# Fitting a nanobody to the galactitol-specific phosphotransferase IIB component

A surface that mixes charged side chains, exposed backbone and small nonpolar patches poses a chemical problem: a binder has to cover the nonpolar parts while replacing the water it strips from the polar ones. Here that surface belongs to the galactitol-specific phosphotransferase enzyme IIB component from Gammaproteobacteria, and the binder is a 115-residue nanobody. All structures and binding outcomes below are computed, and none has been checked by experiment.

Target sequence: MKHMMICCGAGVATSTVALNKLQDFLKKENILDKVRISQGTVAEAKTRDDVDFIVSTSPVALSVPVINALPLLTGMGTDKVFNSVKELILAEG

Starting nanobody: QLQLVESGGGLVQAGGSMRLSCAASRNIIDYSMGWHRQAPGKQRELVAKIYNGEIYYADSVKGRFTISRDNTKNTVYLQMNSLKVEDTAVYYCAAISMRTAYRYWGQGTQVTVSS

Predicted starting complex, target first:
């Protein structure tokens, strides 16, 4: 089971919006139970060794895959974000 | 399908130096590479990681350890200087696929620092 962490650079409120939209999508796709989800800051993500990939509303370069979640806040291009998250949750090898 | 093999561990006196190597079975350009360690009776901890020029070190090793990678040789190194008894642990090479988020582990190599 992969661990997805939702991050934003400035504050927790924008990552909560992205989290809610992702949870709704994952529930609709019946894969919510296939992923562990946490929420935190980019600084916390840099020191963690138990996170498999990150969904972030700010541009960051990290040592795990990062999905840009800004489209979930703007409402434009959300399908690409959702599909990228689903692909990482289900990917093996 | 990615295999990681550590080498270079052994016994060293405090204040000494040692270099660990991690050979990967395929190209590592799309992988985040790192070193973890597990001391007796303790949980495994991240020591260092490197991807795309970005490097992280645990506070306990900063200034003493240096991680590097050679993508043409599919190899990651950990240069350990000014070794302390508390650096004694099994050291594991780790890789994260940046394409799939899948994690790979080596078998580990023992490092023992004697006083």
């Amino acid at each position: 089971m992969k661990h997805m962490m939702i991050c934003c650079g400035a504050g927790v409120a924008t990552s909560t919006v992205a989290l809610n939209k992702l949870q709704d999508f994952l529930k609709k796709e019946n894969i919510l139970d296939k992923v562990r989800i946490s929420q935190g800051t980019v600084a916390e993500a840099k020191t963690r060794d138990d996170v498999d990939f990150i969904v972030s509303t700010s541009p960051v370069a990290l040592s795990v895959p990062v999905i840009n979640a800004l489209p979930l806040l703007t409402g434009m291009g959300t399908d690409k974000v959702f599909n990228s998250v689903k692909e990482l949750i289900l990917a093996e090898g | 399908q990615l295999q990681l093999v550590e080498s270079g561990g052994g016994l060293v006196q405090a204040g000494g130096s040692m270099r660990l190597s991690c050979a990967a079975s395929r190209n590592i350009i799309d992988y985040s590479m790192g070193w973890h360690r597990q001391a007796p009776g303790k949980q495994r901890e991240l020591v260092a990681k490197i991807y795309n020029g970005e490097i992280y070190y645990a506070d306990s090793v900063k200034g003493r350890f240096t991680i590097s990678r050679d993508n043409t040789k599919n190899t990651v190194y950990l240069q350990m200087n000014s070794l302390k008894v508390e650096d004694t642990a099994v050291y594991y090479c780790a890789a994260i696929s940046m394409r799939t988020a899948y994690r790979y582990w080596g078998q580990g190599t023992q490092v023992t620092v004697s006083s």

Numbering runs sequentially along each chain, without an antibody scheme. Initially, the nanobody's CDR1 and CDR2 loops meet target Ser63, while its framework touches target Asp49. CDR3 reaches across target Asp52, Phe53 and Pro65 to the end of the chain, Ala91 to Gly93. Each variant is built from and compared with the working design, the best one so far. Swaps always refer to nanobody residues.

## CDR3, from target Asp52 to Gly93

According to the prediction, Ala101Asp/Arg103His makes the binder far worse at holding the target. Binder Ala101 originally rests against target Asp52, Phe53 and Pro65, while Arg103 forms a salt bridge with that aspartate and a hydrogen bond to the target's Val51 backbone. The variant has no reliable placement. Removing a positive charge and adding a negative one beside Asp52 could both hurt, but their effects cannot be separated.

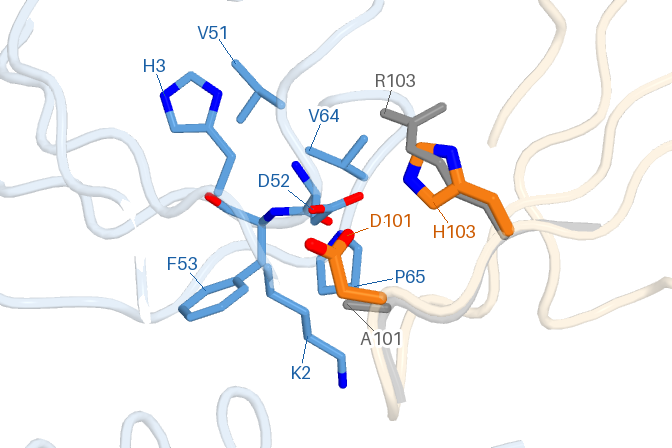
Ala101Asp/Arg103His is laid onto the earlier pose, with old side chains gray, new ones orange and target residues, including Val51, Asp52 and Phe53, blue. The close-ups each come from a single predicted structure, whose polar contacts are dashed; only those that persist from model to model count as bonds in the text.

The predicted grip of the Tyr102Glu variant loosens sharply. The tyrosine lies against target Glu92 and Gly93, and with glutamate no convincing bound arrangement emerges. A plausible reading is that a broad ring gives way to a charge that Glu92 repels.

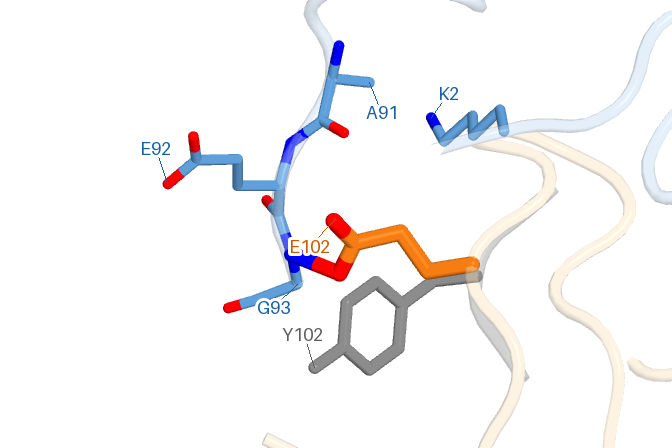
Tyr102Glu is shown near target Glu92 and Gly93.

Versus the working design, the Ala101Gly variant is expected to be a much weaker binder. It loses the methyl group facing target Asp52, Phe53 and Pro65, and its position becomes uncertain. Glycine may both leave a gap and make the loop more flexible.

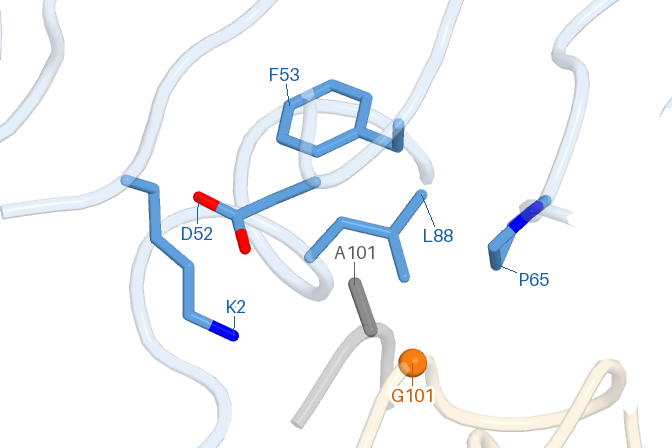
Ala101Gly is shown with target Asp52, Phe53 and Pro65.

In the prediction, Met98Val leaves the binder far less able to hold the target. Methionine stretches along target Ser63, Val64 and Pro65, whereas the valine variant cannot be placed with confidence. A short side chain that branches next to the backbone probably cannot cover that strip.

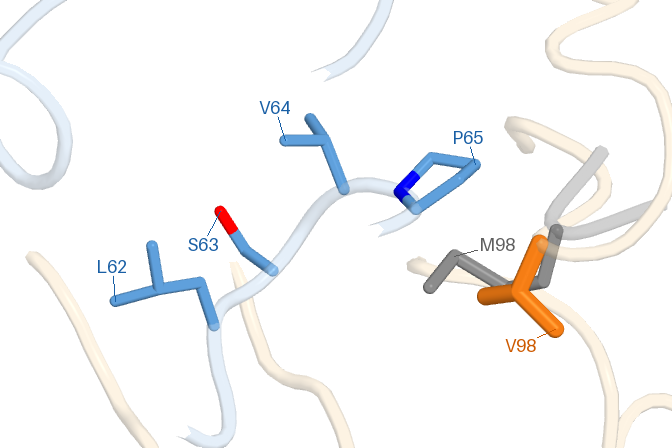
Met98Val appears beside target Ser63, Val64 and Pro65.

The computed grip of the Ile96Leu variant tightens greatly. Isoleucine only grazes target Asp52, Ser63, Val64 and Pro65, but leucine settles against the last two. Binder Thr100 also gains contact with target Gly93, while binder Ala101 loses target Pro65. Since the two side chains are isomers, the likely explanation is shape: branching farther out suits this nonpolar patch. Leu96 enters the working design.

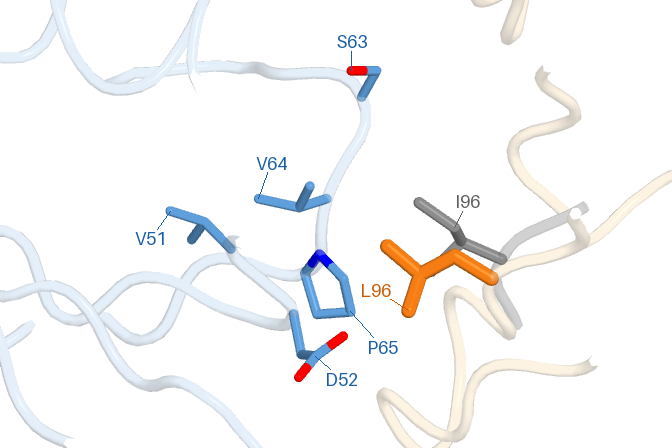
Ile96Leu is drawn with target Asp52, Val64 and Pro65.

## CDR2 and the target's Lys46 and Ser63

Against the working design, Tyr51Asn/Tyr102Gln is predicted to bind far more weakly. Binder Asn51 keeps the tyrosine's contact with target Ser63 and adds a hydrogen bond to the target's Leu62 backbone. Binder Gln102 retains target Gly93 but loses Glu92, and framework Leu46 loses a backbone hydrogen bond to target Asp49. The new bond apparently cannot offset the losses, though neither swap can be blamed alone.

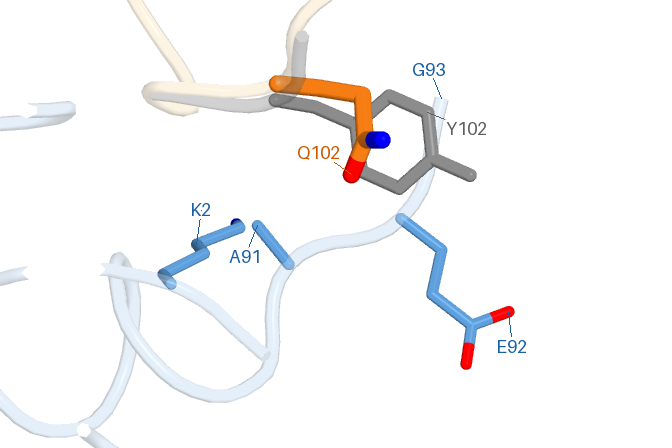
Tyr102Gln is shown near target Glu92 and Gly93.

According to the prediction, Glu54Ser makes the binder about as good at holding the target as before. Neither side chain makes a lasting target contact here, which fits the neutral result. The working design keeps Glu54.

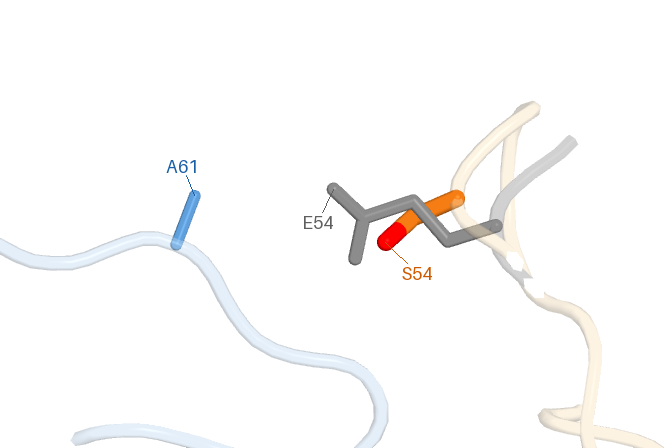
Glu54Ser appears with target Ala61.

The modelled grip of the Tyr56Asp variant tightens. Tyrosine leans on target Thr47, whereas aspartate lies against target Lys46, forms a salt bridge with it and hydrogen-bonds to target Ser63. The framework engages too: its His36 gains a hydrogen bond and its Arg44 a salt bridge to target Asp49, and its Leu46 reaches target Thr47. Binder Thr100 loses some contact with target Gly93. The smaller residue may let this face seat more closely, and Asp56 is carried forward.

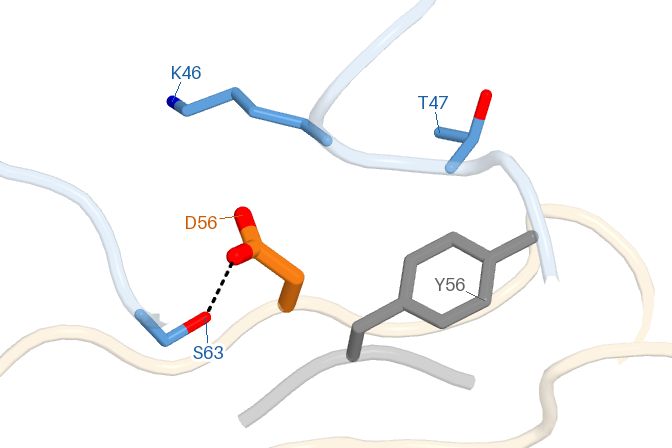
Tyr56Asp is shown among target Lys46, Thr47 and Ser63.

## The target's C-terminal end and the Lys46 side

Versus the working design, the Thr100Leu variant is expected to be by far the weaker binder. Threonine touches target Ala91, hydrogen-bonds to the target's Gly93 backbone and uses its own backbone to bond with target Lys2. Leucine yields no dependable pose, perhaps because it is bulkier and lacks a hydroxyl.

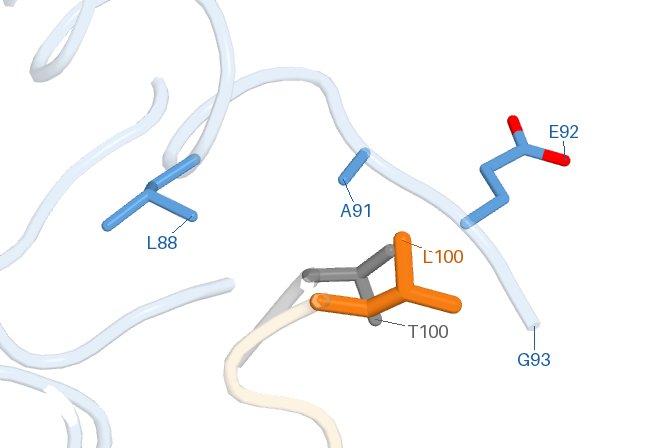
Thr100Leu is drawn near target Leu88, Ala91 and Gly93.

By prediction, Asp56Glu makes the binder much worse at holding the target. Glutamate only brushes target Lys46, giving up the salt bridge and the hydrogen bond to target Ser63. Binder His36 and Leu96 also lose interactions with target Asp49 and Asp52, respectively. With charge unchanged, the extra methylene probably puts the carboxylate out of position.

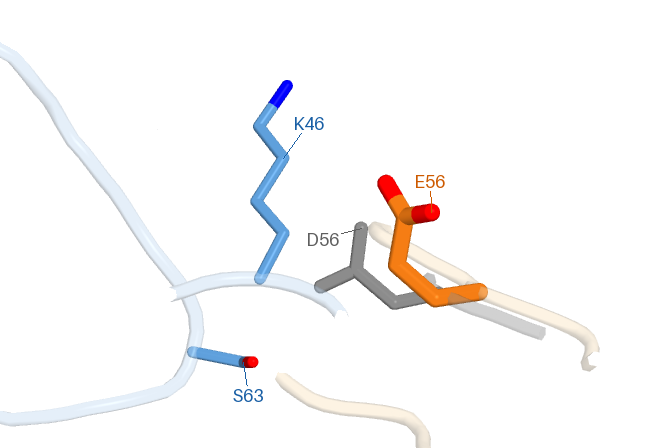
Asp56Glu is shown with target Lys46 and Ser63.

The predicted grip of the Tyr102Phe variant neither tightens nor loosens appreciably. Phenylalanine covers target Glu92 and Gly93 as tyrosine does, suggesting that the ring matters more than its hydroxyl. The salt bridge from binder Asp56 to target Lys46 disappears without evident net cost. Tyr102 stays.

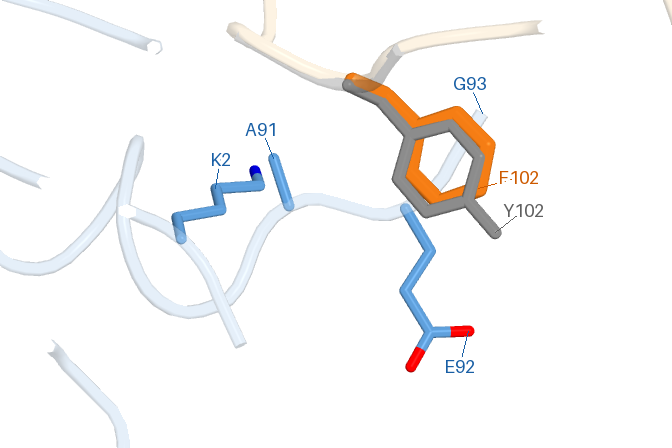
Tyr102Phe appears beside target Glu92 and Gly93.

Compared with the working design, Ala101Ser is computed to bind far more weakly. Serine keeps target Asp52 and Phe53, adds contact with target Lys2 and hydrogen-bonds to the Asp52 backbone. Elsewhere, binder Asp56 loses its salt bridge and binder Leu96 loses target Asp52. The local gains do not explain the drop, although burying a hydroxyl may cost more than its bond repays.

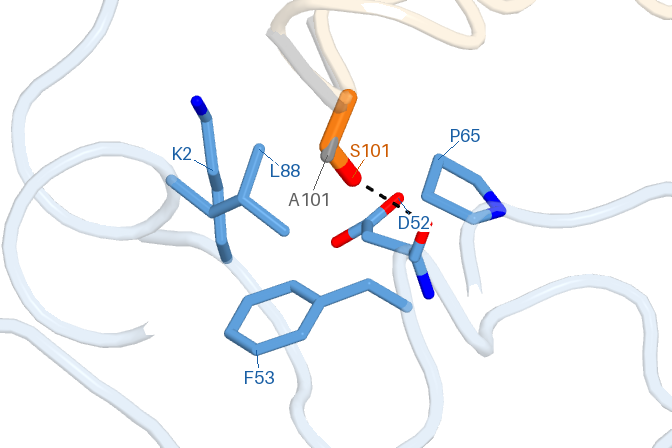
Ala101Ser is drawn with target Lys2, Asp52 and Phe53.

According to the prediction, Lys49Phe makes the binder far worse at holding the target. The lysine touches target Lys46 and Ser63 and hydrogen-bonds to the former's backbone. Phenylalanine lies against target Leu62 and Ser63 but cannot donate that bond. Framework Leu46 also parts from target Thr47 and Asp49, suggesting that the lysine helps seat the neighbouring framework.

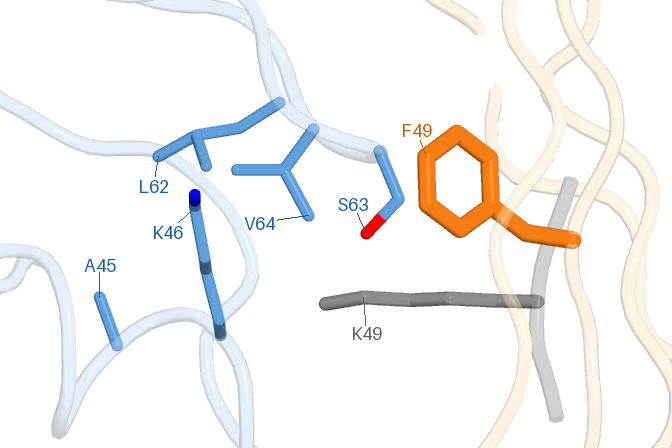
Lys49Phe is shown near target Lys46, Leu62 and Ser63.

The modelled grip of the Tyr102Asp/Tyr104His variant loosens greatly. Binder Asp102 keeps target Glu92 and Gly93, adding a salt bridge to target Lys2 and a hydrogen bond to the Gly93 backbone. Binder His104, however, scarcely reaches Gly93, where tyrosine rested. Hydrogen bonds also vanish from binder His36 and Leu46 to target Asp49, and from binder Thr100 to target Gly93. New polar contacts seem a poor trade for two tyrosines, though each swap's share is unknown.

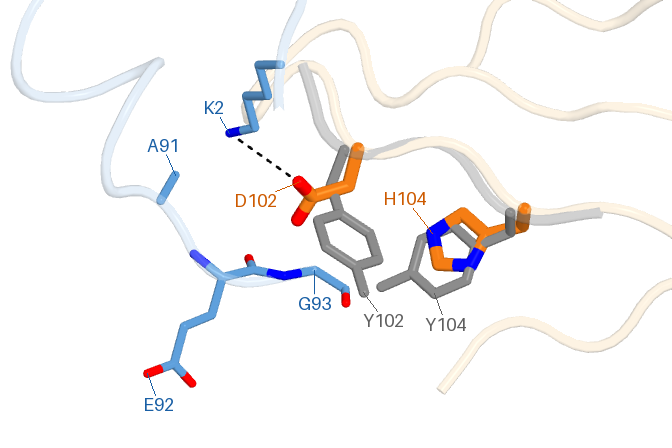
Tyr102Asp/Tyr104His appears with target Lys2, Glu92 and Gly93.

Versus the working design, Lys49Ile/Ile50Tyr is predicted to be a much weaker binder. Binder Ile49 keeps target Ser63 but loses target Lys46, including the backbone bond. Binder Tyr50 finds no stable partner where isoleucine skimmed Ser63, and the framework loses interactions with target Thr47 and Asp49. The resemblance to Lys49Phe points toward the missing lysine, but the tyrosine may contribute.

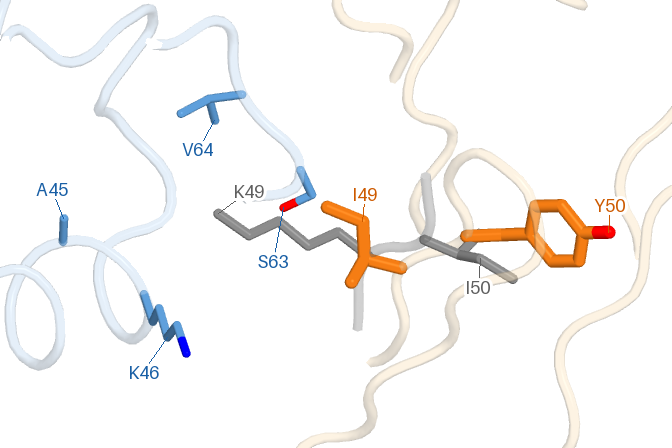
Lys49Ile/Ile50Tyr is drawn near target Lys46 and Ser63.

## CDR3 side chains over target Pro65 and Gly93

In the prediction, Met98Leu makes the binder far poorer at holding the target. Methionine's contacts with target Ser63, Val64 and Pro65 give way to an uncertain placement. Leucine and valine are both nonpolar and both fare badly, so this position seems to need methionine's long, flexible, unbranched shape.

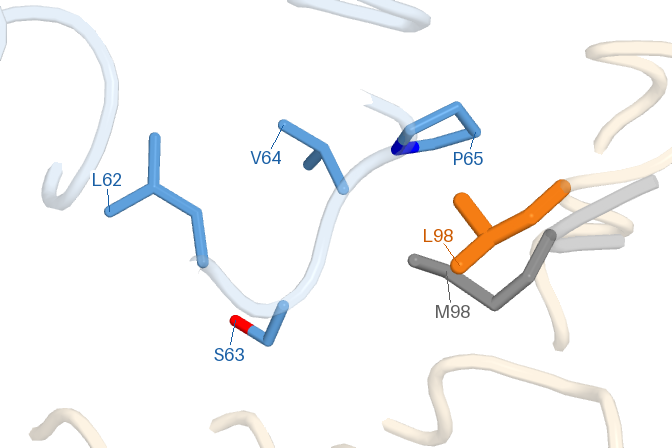
Met98Leu is laid onto the earlier pose beside target Ser63, Val64 and Pro65.

The computed grip of the Tyr102Ala variant loosens. Alanine still touches target Gly93 but no longer reaches Glu92, and binder Asp56 loses its salt bridge. The setback is milder than with glutamate in the starting design, consistent with one cost for removing the ring and another for adding negative charge.

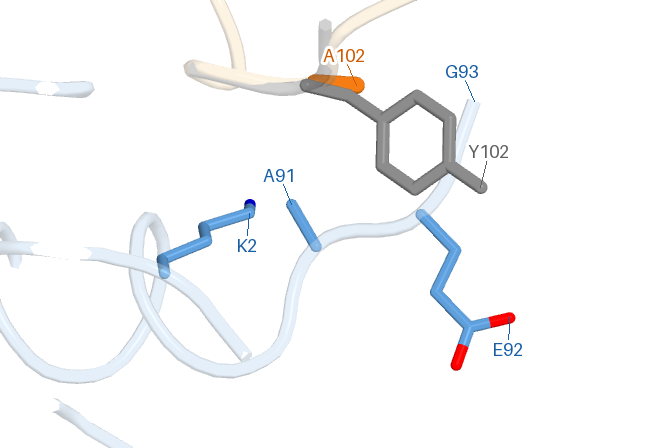
Tyr102Ala is shown with target Glu92 and Gly93.

Relative to the working design, the Tyr104Gly variant is expected to bind far more weakly. The tyrosine rests on target Gly93, and without it no trustworthy complex emerges. That modest contact hardly explains so large an effect, so the residue may also support the shape of CDR3.

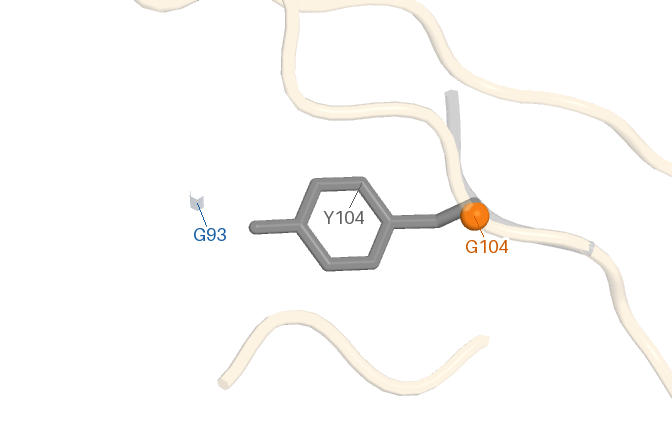
Tyr104Gly is laid onto the earlier pose near target Gly93.

## CDR2 beside target Leu62

According to the prediction, Gly53Glu/Glu54Ser makes the binder better at holding the target. Binder position 53 has no persistent target contact before or after. Binder Glu54, which in the present working design touches target Ala61 and Leu62, becomes a serine against Leu62 and Ser63. Binder Lys49 gains a hydrogen bond to the target's Ala45 backbone, while binder Asp56 loses its salt bridge. Glu54Ser alone is neutral in an earlier design, so the gain could reflect Glu53, the pairing or the changed surroundings. Both swaps are kept.

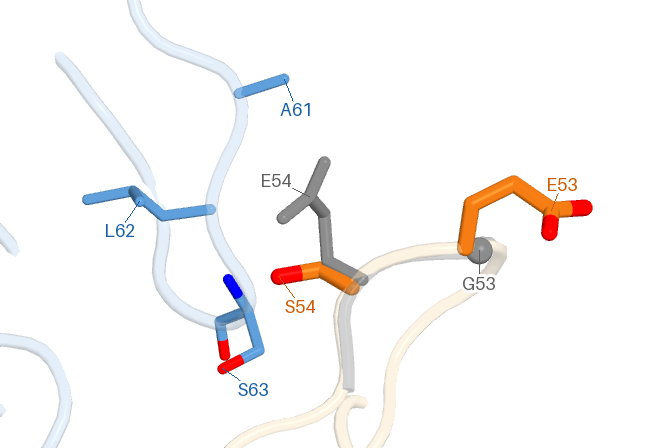
Gly53Glu/Glu54Ser appears with target Ala61, Leu62 and Ser63.

## The whole interface

The best design overall carries Gly53Glu/Glu54Ser/Tyr56Asp/Ile96Leu. It is predicted to bind far better than the starting nanobody, with a confidently modelled interface.

Final nanobody: QLQLVESGGGLVQAGGSMRLSCAASRNIIDYSMGWHRQAPGKQRELVAKIYNESIDYADSVKGRFTISRDNTKNTVYLQMNSLKVEDTAVYYCAALSMRTAYRYWGQGTQVTVSS

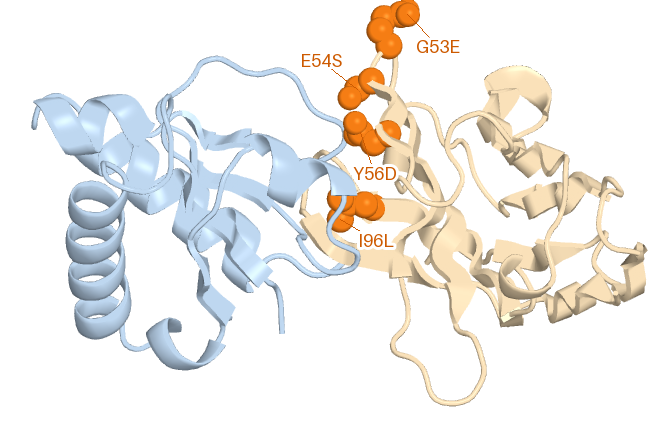
The final complex shows the target in pale blue and the binder in pale orange, with side chains that differ from the start as orange spheres.

In the binder's CDR3, the predictions favor precise shapes: Leu96 and unbranched Met98 over target Val64 and Pro65, and Ala101's methyl against target Asp52 and Phe53. Around the target's C-terminal end, they favor small, polar Thr100, an aromatic ring at 102 and tyrosine at 104. Binder Arg103 pairs with target Asp52, although it is never varied alone.

In CDR2, they favor Lys49 donating hydrogen bonds to the target backbone, short Asp56 between target Lys46 and Ser63, and the Glu53/Ser54 pair. Aspartate's fit seems to matter more than its salt bridge, which the final model lacks. Binder Ser32 and Tyr51 also meet target Ser63, while framework His36, Arg44 and Leu46 gather around target Asp49.

The predictions argue against glycine at binder positions 101 or 104, polar residues at 101, acids at 102, leucine at 100 and nonpolar replacements for Lys49. Even conservative swaps deserve caution: Met98Leu, Ala101Ser and Asp56Glu each bring a large predicted loss.